Designing a nanobody against a Paenibacillus carrier domain-containing protein

The target was a carrier domain-containing protein from Paenibacillus, and the sequence used may represent just one domain of it.

Target sequence: MNQTAMEAVIIEHVKQILPQQIEIEPTTKLLETGIDSMSFIRLVVLLEEAFNIVIEDEEILLENFTSVETIRNLIQKCLDSKQ

Starting nanobody: EVQLVESGGGLVQPGRSLTLSCAASGFTVSGNPTGWYRQAPGKQRELVAAIYGSRTIYADSVKGRFTISRDNAKNSIYLQMNSLRPEDTALYYCAALIMAEDKQYWGQGTQVTVSS

Predicted structure:
Amino acid sequence: MNQTAMEAVIIEHVKQILPQQIEIEPTTKLLETGIDSMSFIRLVVLLEEAFNIVIEDEEILLENFTSVETIRNLIQKCLDSKQ
Amino acid sequence: EVQLVESGGGLVQPGRSLTLSCAASGFTVSGNPTGWYRQAPGKQRELVAAIYGSRTIYADSVKGRFTISRDNAKNSIYLQMNSLRPEDTALYYCAALIMAEDKQYWGQGTQVTVSS
Repeated sequence: MNQTAMEAVIIEHVKQILPQQIEIEPTTKLLETGIDSMSFIRLVVLLEEAFNIVIEDEEILLENFTSVETIRNLIQKCLDSKQ
Repeated sequence: EVQLVESGGGLVQPGRSLTLSCAASGFTVSGNPTGWYRQAPGKQRELVAAIYGSRTIYADSVKGRFTISRDNAKNSIYLQMNSLRPEDTALYYCAALIMAEDKQYWGQGTQVTVSS
């Protein structure tokens, strides 16, 4: 899956947990959009299911989920180590 | 009927510990995000800790001092609060996001007061 397609899937799931409908770009700072931290842990699980990955406990940190772009990088890292 | 009942709050001296408990009914804690929020007078409610599956997250202000845990057999969650500070004084709420309903539920809150 290329980067643009991966980012589209991530954006779709982020939009599911947003408190309001806003335009999300790969660099949008997600914590500034009003995402509740309870919704954040939900996002982690949704992404694990969508990409069939396991995100290591030490990587489940708010600073690693600051934007769609940083989430994509993390997911790509998980996918690469799965090979 | 969804219910969340907090307990364990009280008045404690700085540096001491408390354990908060939250008994849940009407849903399973194992299948839904659950956690603790707090609200100090005149402030907005803020997340303290959350747990879902094997995942936990904490507010920066409590990392290393507070620990959230879950007991699926008792359908309960807990917050172990160590090294308490006066700024931890707040009304602490148990909360759950019931995924089948896409709706967040709140308990009534239990007061924690840290004062010398």

The modelled site was mostly helical. On the target, Met38, Phe40, Ile41, Val44 and Val45 formed a hydrophobic stretch, joined by Ile60, Leu61 and Leu62, with polar groups supplied by residues such as Ser39, Arg42 and Glu48. All structures and outcomes here came from building and scoring computer models, and none was measured. Numbering is sequential along each chain and follows no antibody scheme. Each variant was made from, and compared with, the incumbent, meaning the best design at that point.

1. Binder Tyr52 in CDR2 was changed to Arg, and Asp102 in CDR3 to Pro. The starting design had no reliable placement on the target, so neither old residue had assignable contacts. The variant scored below the start, and its placement was also uncertain. It had traded an aromatic ring for a positive charge and constrained the CDR3 backbone, but either change could have been responsible.

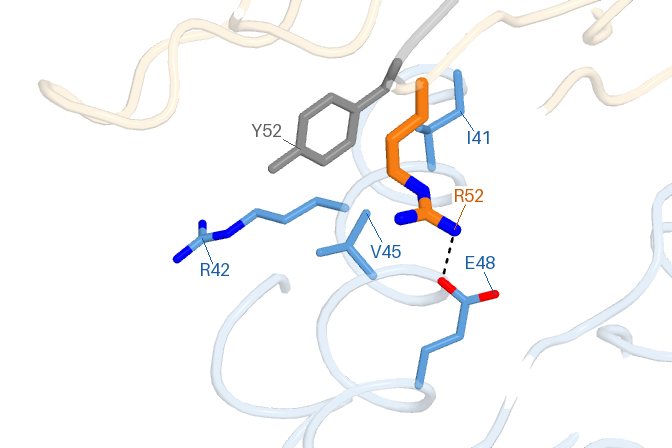
Binder Tyr52 to Arg, with the old side chain in gray, the new one in orange, and target Ile41, Arg42, Val45 and Glu48 in blue. Each close-up shows one of several predicted models, with close polar atoms joined by dashes; only those that persist from model to model count as bonds in the text.

2. Binder Gly35 in CDR1 went to Met, and Arg55 in CDR2 to Gln, again with no dependable picture of what the old residues touched. The pair was predicted to be harmful. No convincing complex emerged, so contacts could not explain the result.

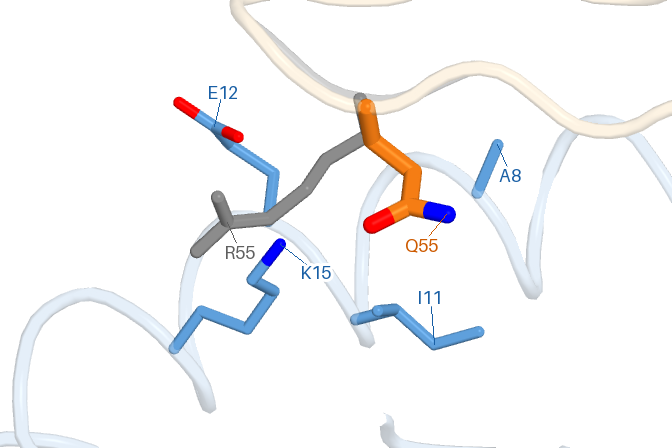
Binder Arg55 to Gln, with the old binder overlaid on the new pose beside target Ala8, Ile11, Glu12 and Lys15.

3. Binder Arg55 was changed to Leu and Asp102 to Gly, removing two charged side chains whose partners were unknown. This variant ranked beneath the starting design, which remained the incumbent. Its position on the target was unresolved, and the two effects could not be separated.

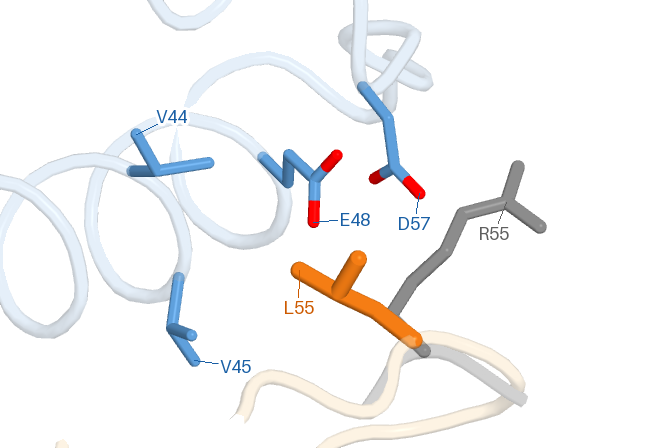
Binder Arg55 to Leu, with the old binder overlaid on the new pose near target Val44, Val45, Glu48 and Asp57.

4. Two CDR2 changes came together, binder Gly53 to Leu and Arg55 to Lys, at positions with no established contacts. The variant scored above the start and became the incumbent. It had a credible pose, with Leu53 resting on target Val45. Lys55 lay along target Ile41, Val44 and Glu48, formed a salt bridge with that glutamate, and hydrogen-bonded to the backbone of target Ile55. Leucine plausibly added hydrophobic cover, while lysine offered a flexible hydrocarbon stem with a charged tip. Neither change was tested alone, so the credit belonged to the pair.

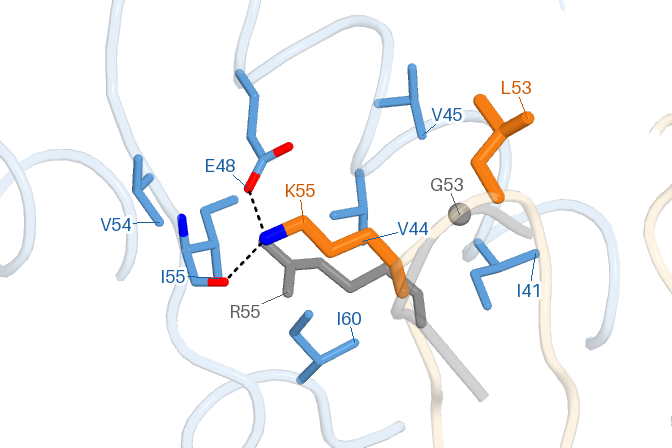
Binder Gly53 to Leu and Arg55 to Lys, with target residues including Ile41, Val44, Val45, Glu48 and Ile55.

5. Binder Ile57 in CDR2 was changed to Leu, and Gln104 in CDR3 to Met. Ile57 had sat against target Ile41, Ile60, Leu61 and Leu62, while Gln104 only grazed target Asp36 and Met38. The combination was predicted to be helpful, and both changes were kept. Leu57 retained the old partners and also reached target Phe40, and Met104 made fuller contact with target Asp36 and Met38. Leucine branches farther from the backbone than isoleucine, which may have suited this patch, and methionine is a natural partner for another methionine. Either could have driven the gain.

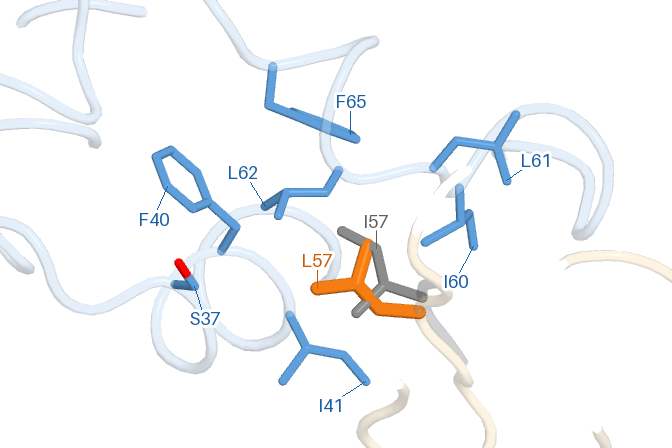
Binder Ile57 to Leu among target Phe40, Ile41, Ile60, Leu61 and Leu62.

6. Binder Pro33 in CDR1 went to Trp, and Met104 to Arg. Pro33 had nestled against target Met38, Ile41 and Arg42, and Met104 against target Asp36 and Met38. The variant scored far below the incumbent and could no longer be placed reliably. A bulky indole may not have fitted where proline had, and arginine may have been a poor neighbour for target Met38, but this variant could not distinguish the two.

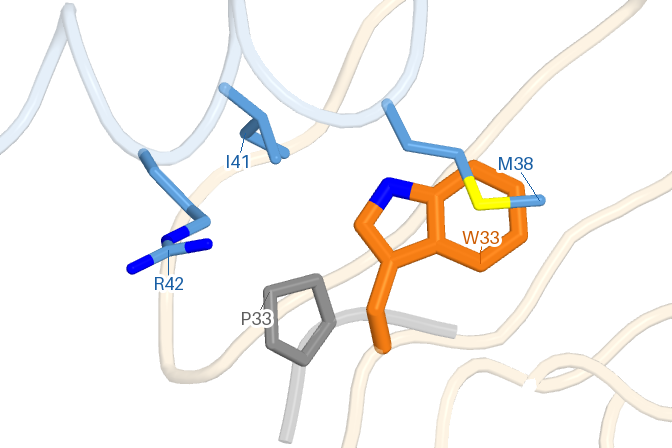
Binder Pro33 to Trp beside target Met38, Ile41 and Arg42.

7. Binder Lys55 was returned to Arg, and Leu57 was changed to Asp. Lys55 had touched target Ile41 and Val44 while bonding to Glu48 and the Ile55 backbone, and Leu57 had occupied the patch around target Phe40 and Ile60. The changes were predicted to be very harmful, leaving no trustworthy pose. Burying a carboxylate among hydrophobic side chains is costly, which made the aspartate a likely culprit, although arginine's broader tip might also have fitted poorly.

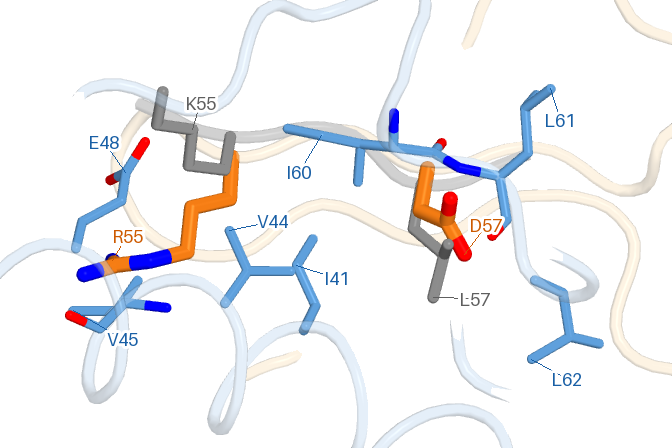
Binder Lys55 to Arg and Leu57 to Asp, overlaid on the earlier design's pose near target Ile41, Val44, Glu48, Ile60 and Leu62.

8. Binder Tyr52 went to Asp, and Lys55 to Asn. The tyrosine had covered target Ile41, Arg42 and Val45, and the lysine had reached across to target Glu48 and Ile55. This variant fell far below the incumbent. Both new residues packed only against target Ile41, the lysine's salt bridge and hydrogen bond disappeared, and binder Leu53 came away from target Val45. The short polar side chains apparently lacked the reach and nonpolar surface to cover this side of the helix.

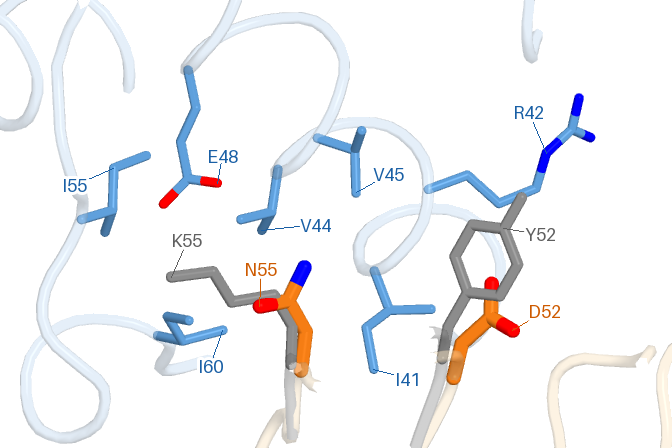
Binder Tyr52 to Asp and Lys55 to Asn, with target Ile41, Arg42, Val44, Val45, Glu48 and Ile55.

9. Binder Pro33 to Trp was tried alone, replacing the small ring that met target Met38, Ile41 and Arg42. It was predicted to be strongly harmful, and again no dependable complex formed. Tryptophan was therefore sufficient for a large loss, probably through crowding against the helix. The effect of arginine at binder position 104 in variant 6 remained unknown.

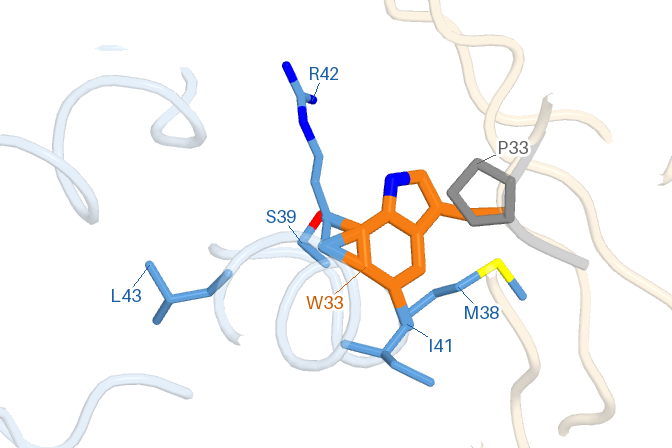
Binder Pro33 to Trp with target Met38, Ser39, Ile41, Arg42 and Leu43.

10. Binder Leu57, in contact with target Phe40, Ile41, Ile60, Leu61 and Leu62, was changed to Phe. The variant scored far below the incumbent, and its pose became uncertain. Since phenylalanine is also hydrophobic, this single change suggested that the patch selected for size and shape, with little room for a rigid aromatic ring.

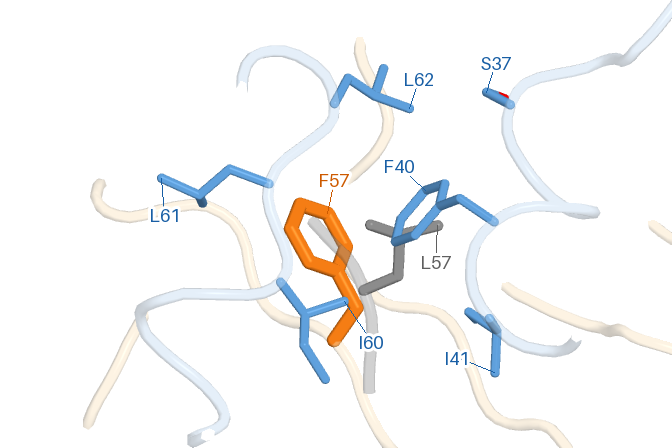
Binder Leu57 to Phe among target Ser37, Phe40, Ile41, Ile60, Leu61 and Leu62.

11. Binder Leu97 in CDR3 was changed to Glu. The leucine had only brushed target Met38, Ser39 and Arg42. The change was predicted to be helpful and was carried forward. Glu97 hydrogen-bonded to target Ser39 and lay against target Arg42, forming a salt bridge with it. The likely reason for the gain was that an underused hydrophobic group had given way to one that complemented its polar neighbours.

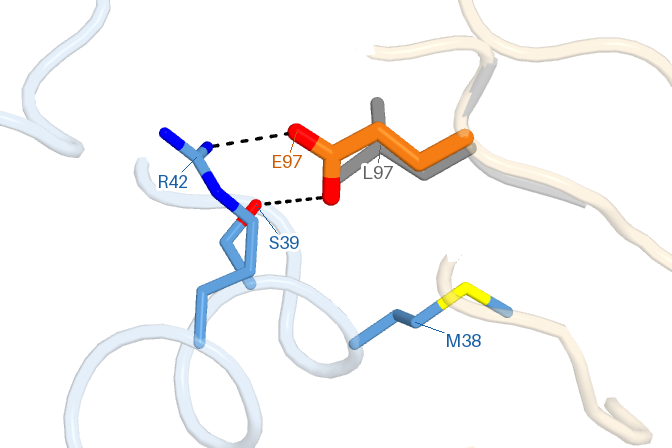
Binder Leu97 to Glu beside target Met38, Ser39 and Arg42.

12. Binder Met104, which in the new incumbent leaned on target Met38, went to Trp. The variant scored below the incumbent. Trp104 contacted target Asp36 and Met38, binder Leu47 and Leu57 gained contact with target Leu62, and binder Ala50 settled against target Met38. However, binder Glu97 lost its hydrogen bond to target Ser39. The larger ring may have shifted the interface so that the extra packing did not repay the lost polar contact.

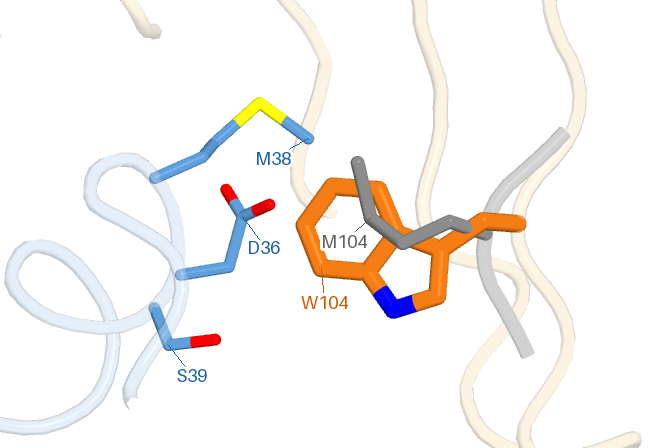
Binder Met104 to Trp near target Asp36, Met38 and Ser39.

13. Binder Ala50 in CDR2, lightly touching target Met38 and Ile41, was changed to Pro. This was predicted to be very harmful. Pro50 did pack against target Ile41, but binder Tyr37 lost its hydrogen bond to the backbone of target Met38, and binder Leu57 parted from target Phe40 and Ile41. Proline restricts the backbone and lacks an amide hydrogen, so it probably disturbed the strand that helped position those residues.

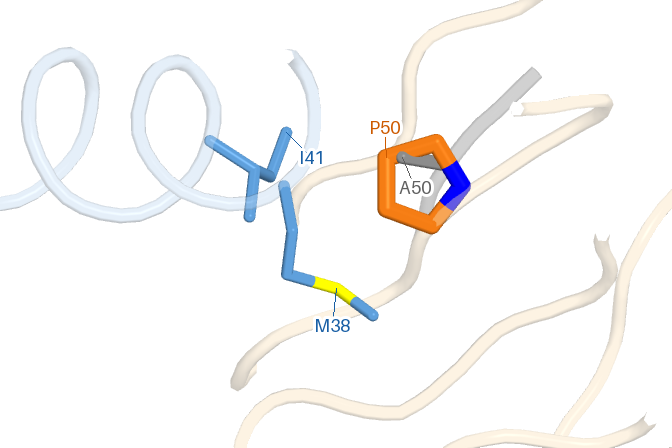
Binder Ala50 to Pro with target Met38 and Ile41.

14. Binder Ala50 went to Gln, and Tyr58, also in CDR2, to Asp. Ala50 had made only glancing contact with target Met38 and Ile41, while Tyr58 shared a backbone-to-backbone hydrogen bond with target Leu62. The variant landed far below the incumbent, without a reliable pose. Glutamine may have been too large for the space. Aspartate could in principle have kept the backbone bond, so any harm from it more likely involved its charge or the missing ring.

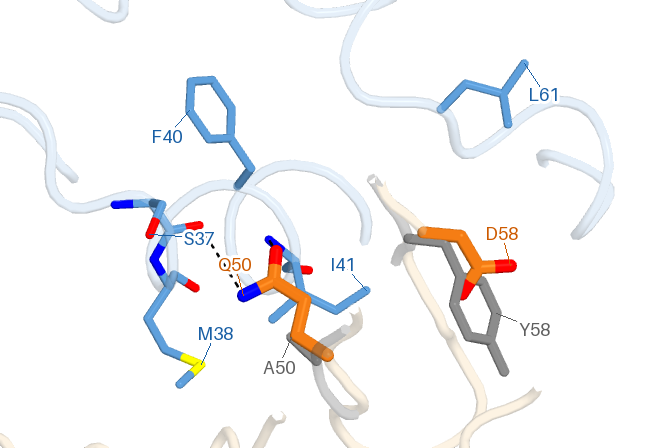
Binder Ala50 to Gln and Tyr58 to Asp, with target Ser37, Met38, Phe40, Ile41 and Leu61.

15. Binder Gly35 was changed to Ala, and Leu57 to Pro. Gly35 had been just within reach of target Met38, and Leu57 had pressed against target Phe40, Ile41, Ile60 and Leu61. The pair was predicted to be severely harmful, and the complex could not be modelled with confidence. Proline probably sacrificed leucine's packing and strained the backbone, though the added methyl group at binder position 35 might also have crowded target Met38.

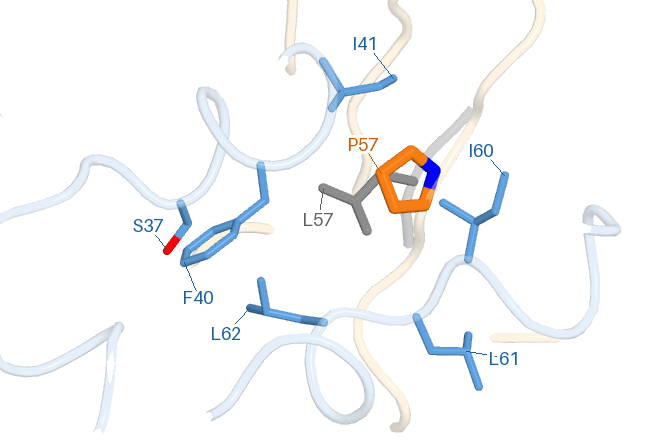
Binder Leu57 to Pro, overlaid on the earlier design's pose among target Phe40, Ile41, Ile60, Leu61 and Leu62.

16. Binder Ile51 in CDR2 went to Leu, and Ala95 in CDR3 to Pro. They had skimmed target Ile41 and Met38, respectively. The variant scored below the incumbent. Leu51 stayed marginal, Pro95 packed against target Met38, and binder Ala50 gained packing on target Ile41. Meanwhile, binder Pro33 lost its packing on target Met38, and binder Glu97 its hydrogen bond to target Ser39. As in variant 12, new packing seemed to come at the expense of more useful contacts.

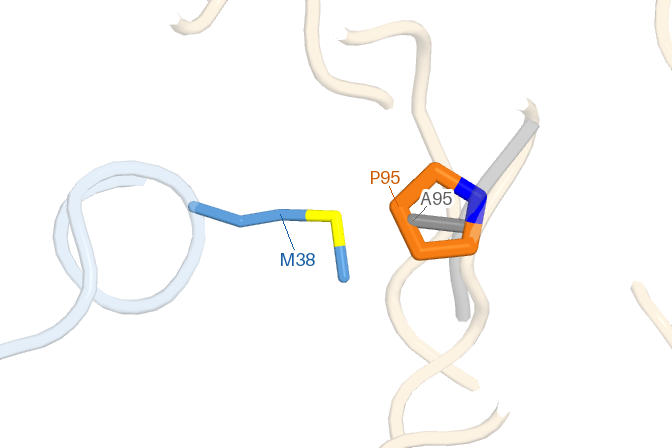
Binder Ala95 to Pro beside target Met38.

The best design overall was variant 11, which carried Gly53 to Leu, Arg55 to Lys, Ile57 to Leu, Leu97 to Glu and Gln104 to Met. It scored far above the start, and its interface was predicted with confidence.

Final nanobody: EVQLVESGGGLVQPGRSLTLSCAASGFTVSGNPTGWYRQAPGKQRELVAAIYLSKTLYADSVKGRFTISRDNAKNSIYLQMNSLRPEDTALYYCAAEIMAEDKMYWGQGTQVTVSS

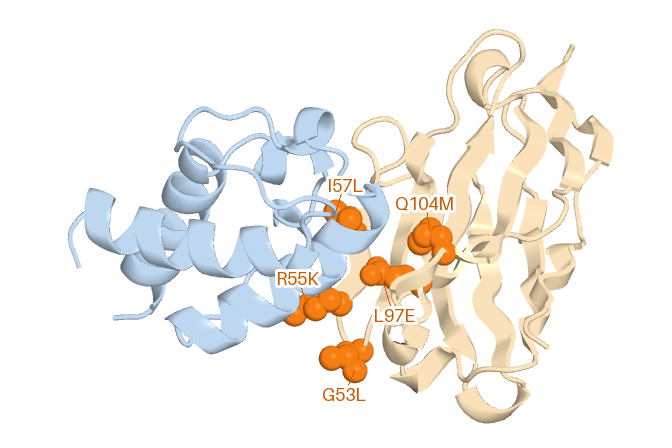
The whole final complex, with the target in pale blue, the binder in pale orange, and side chains that differ from the start as orange spheres.

The predictions favored a binder that covered the target's hydrophobic surface and paired with the charges beside it. CDR2 carried much of the interface, with aromatic Tyr52 and aliphatic Leu53 over target Val45, long, positive Lys55 reaching target Glu48, and medium-sized Leu57 against target Phe40, Ile41, Ile60 and Leu61. Compact Pro33 and flexible Met104 on the binder met target Met38, while binder Tyr37 and Tyr58 hydrogen-bonded to the target's backbone. An acidic residue at binder position 97, facing target Ser39 and Arg42, gave the only gain traced to a single change.

The predictions disfavored large aromatic rings at binder positions 33, 57 and 104, and proline at 50. Paired changes also argued, less directly, against short polar residues at 52 and 55 and against aspartate or proline at 57. Extra packing was not favored where it came with the loss of an existing hydrogen bond.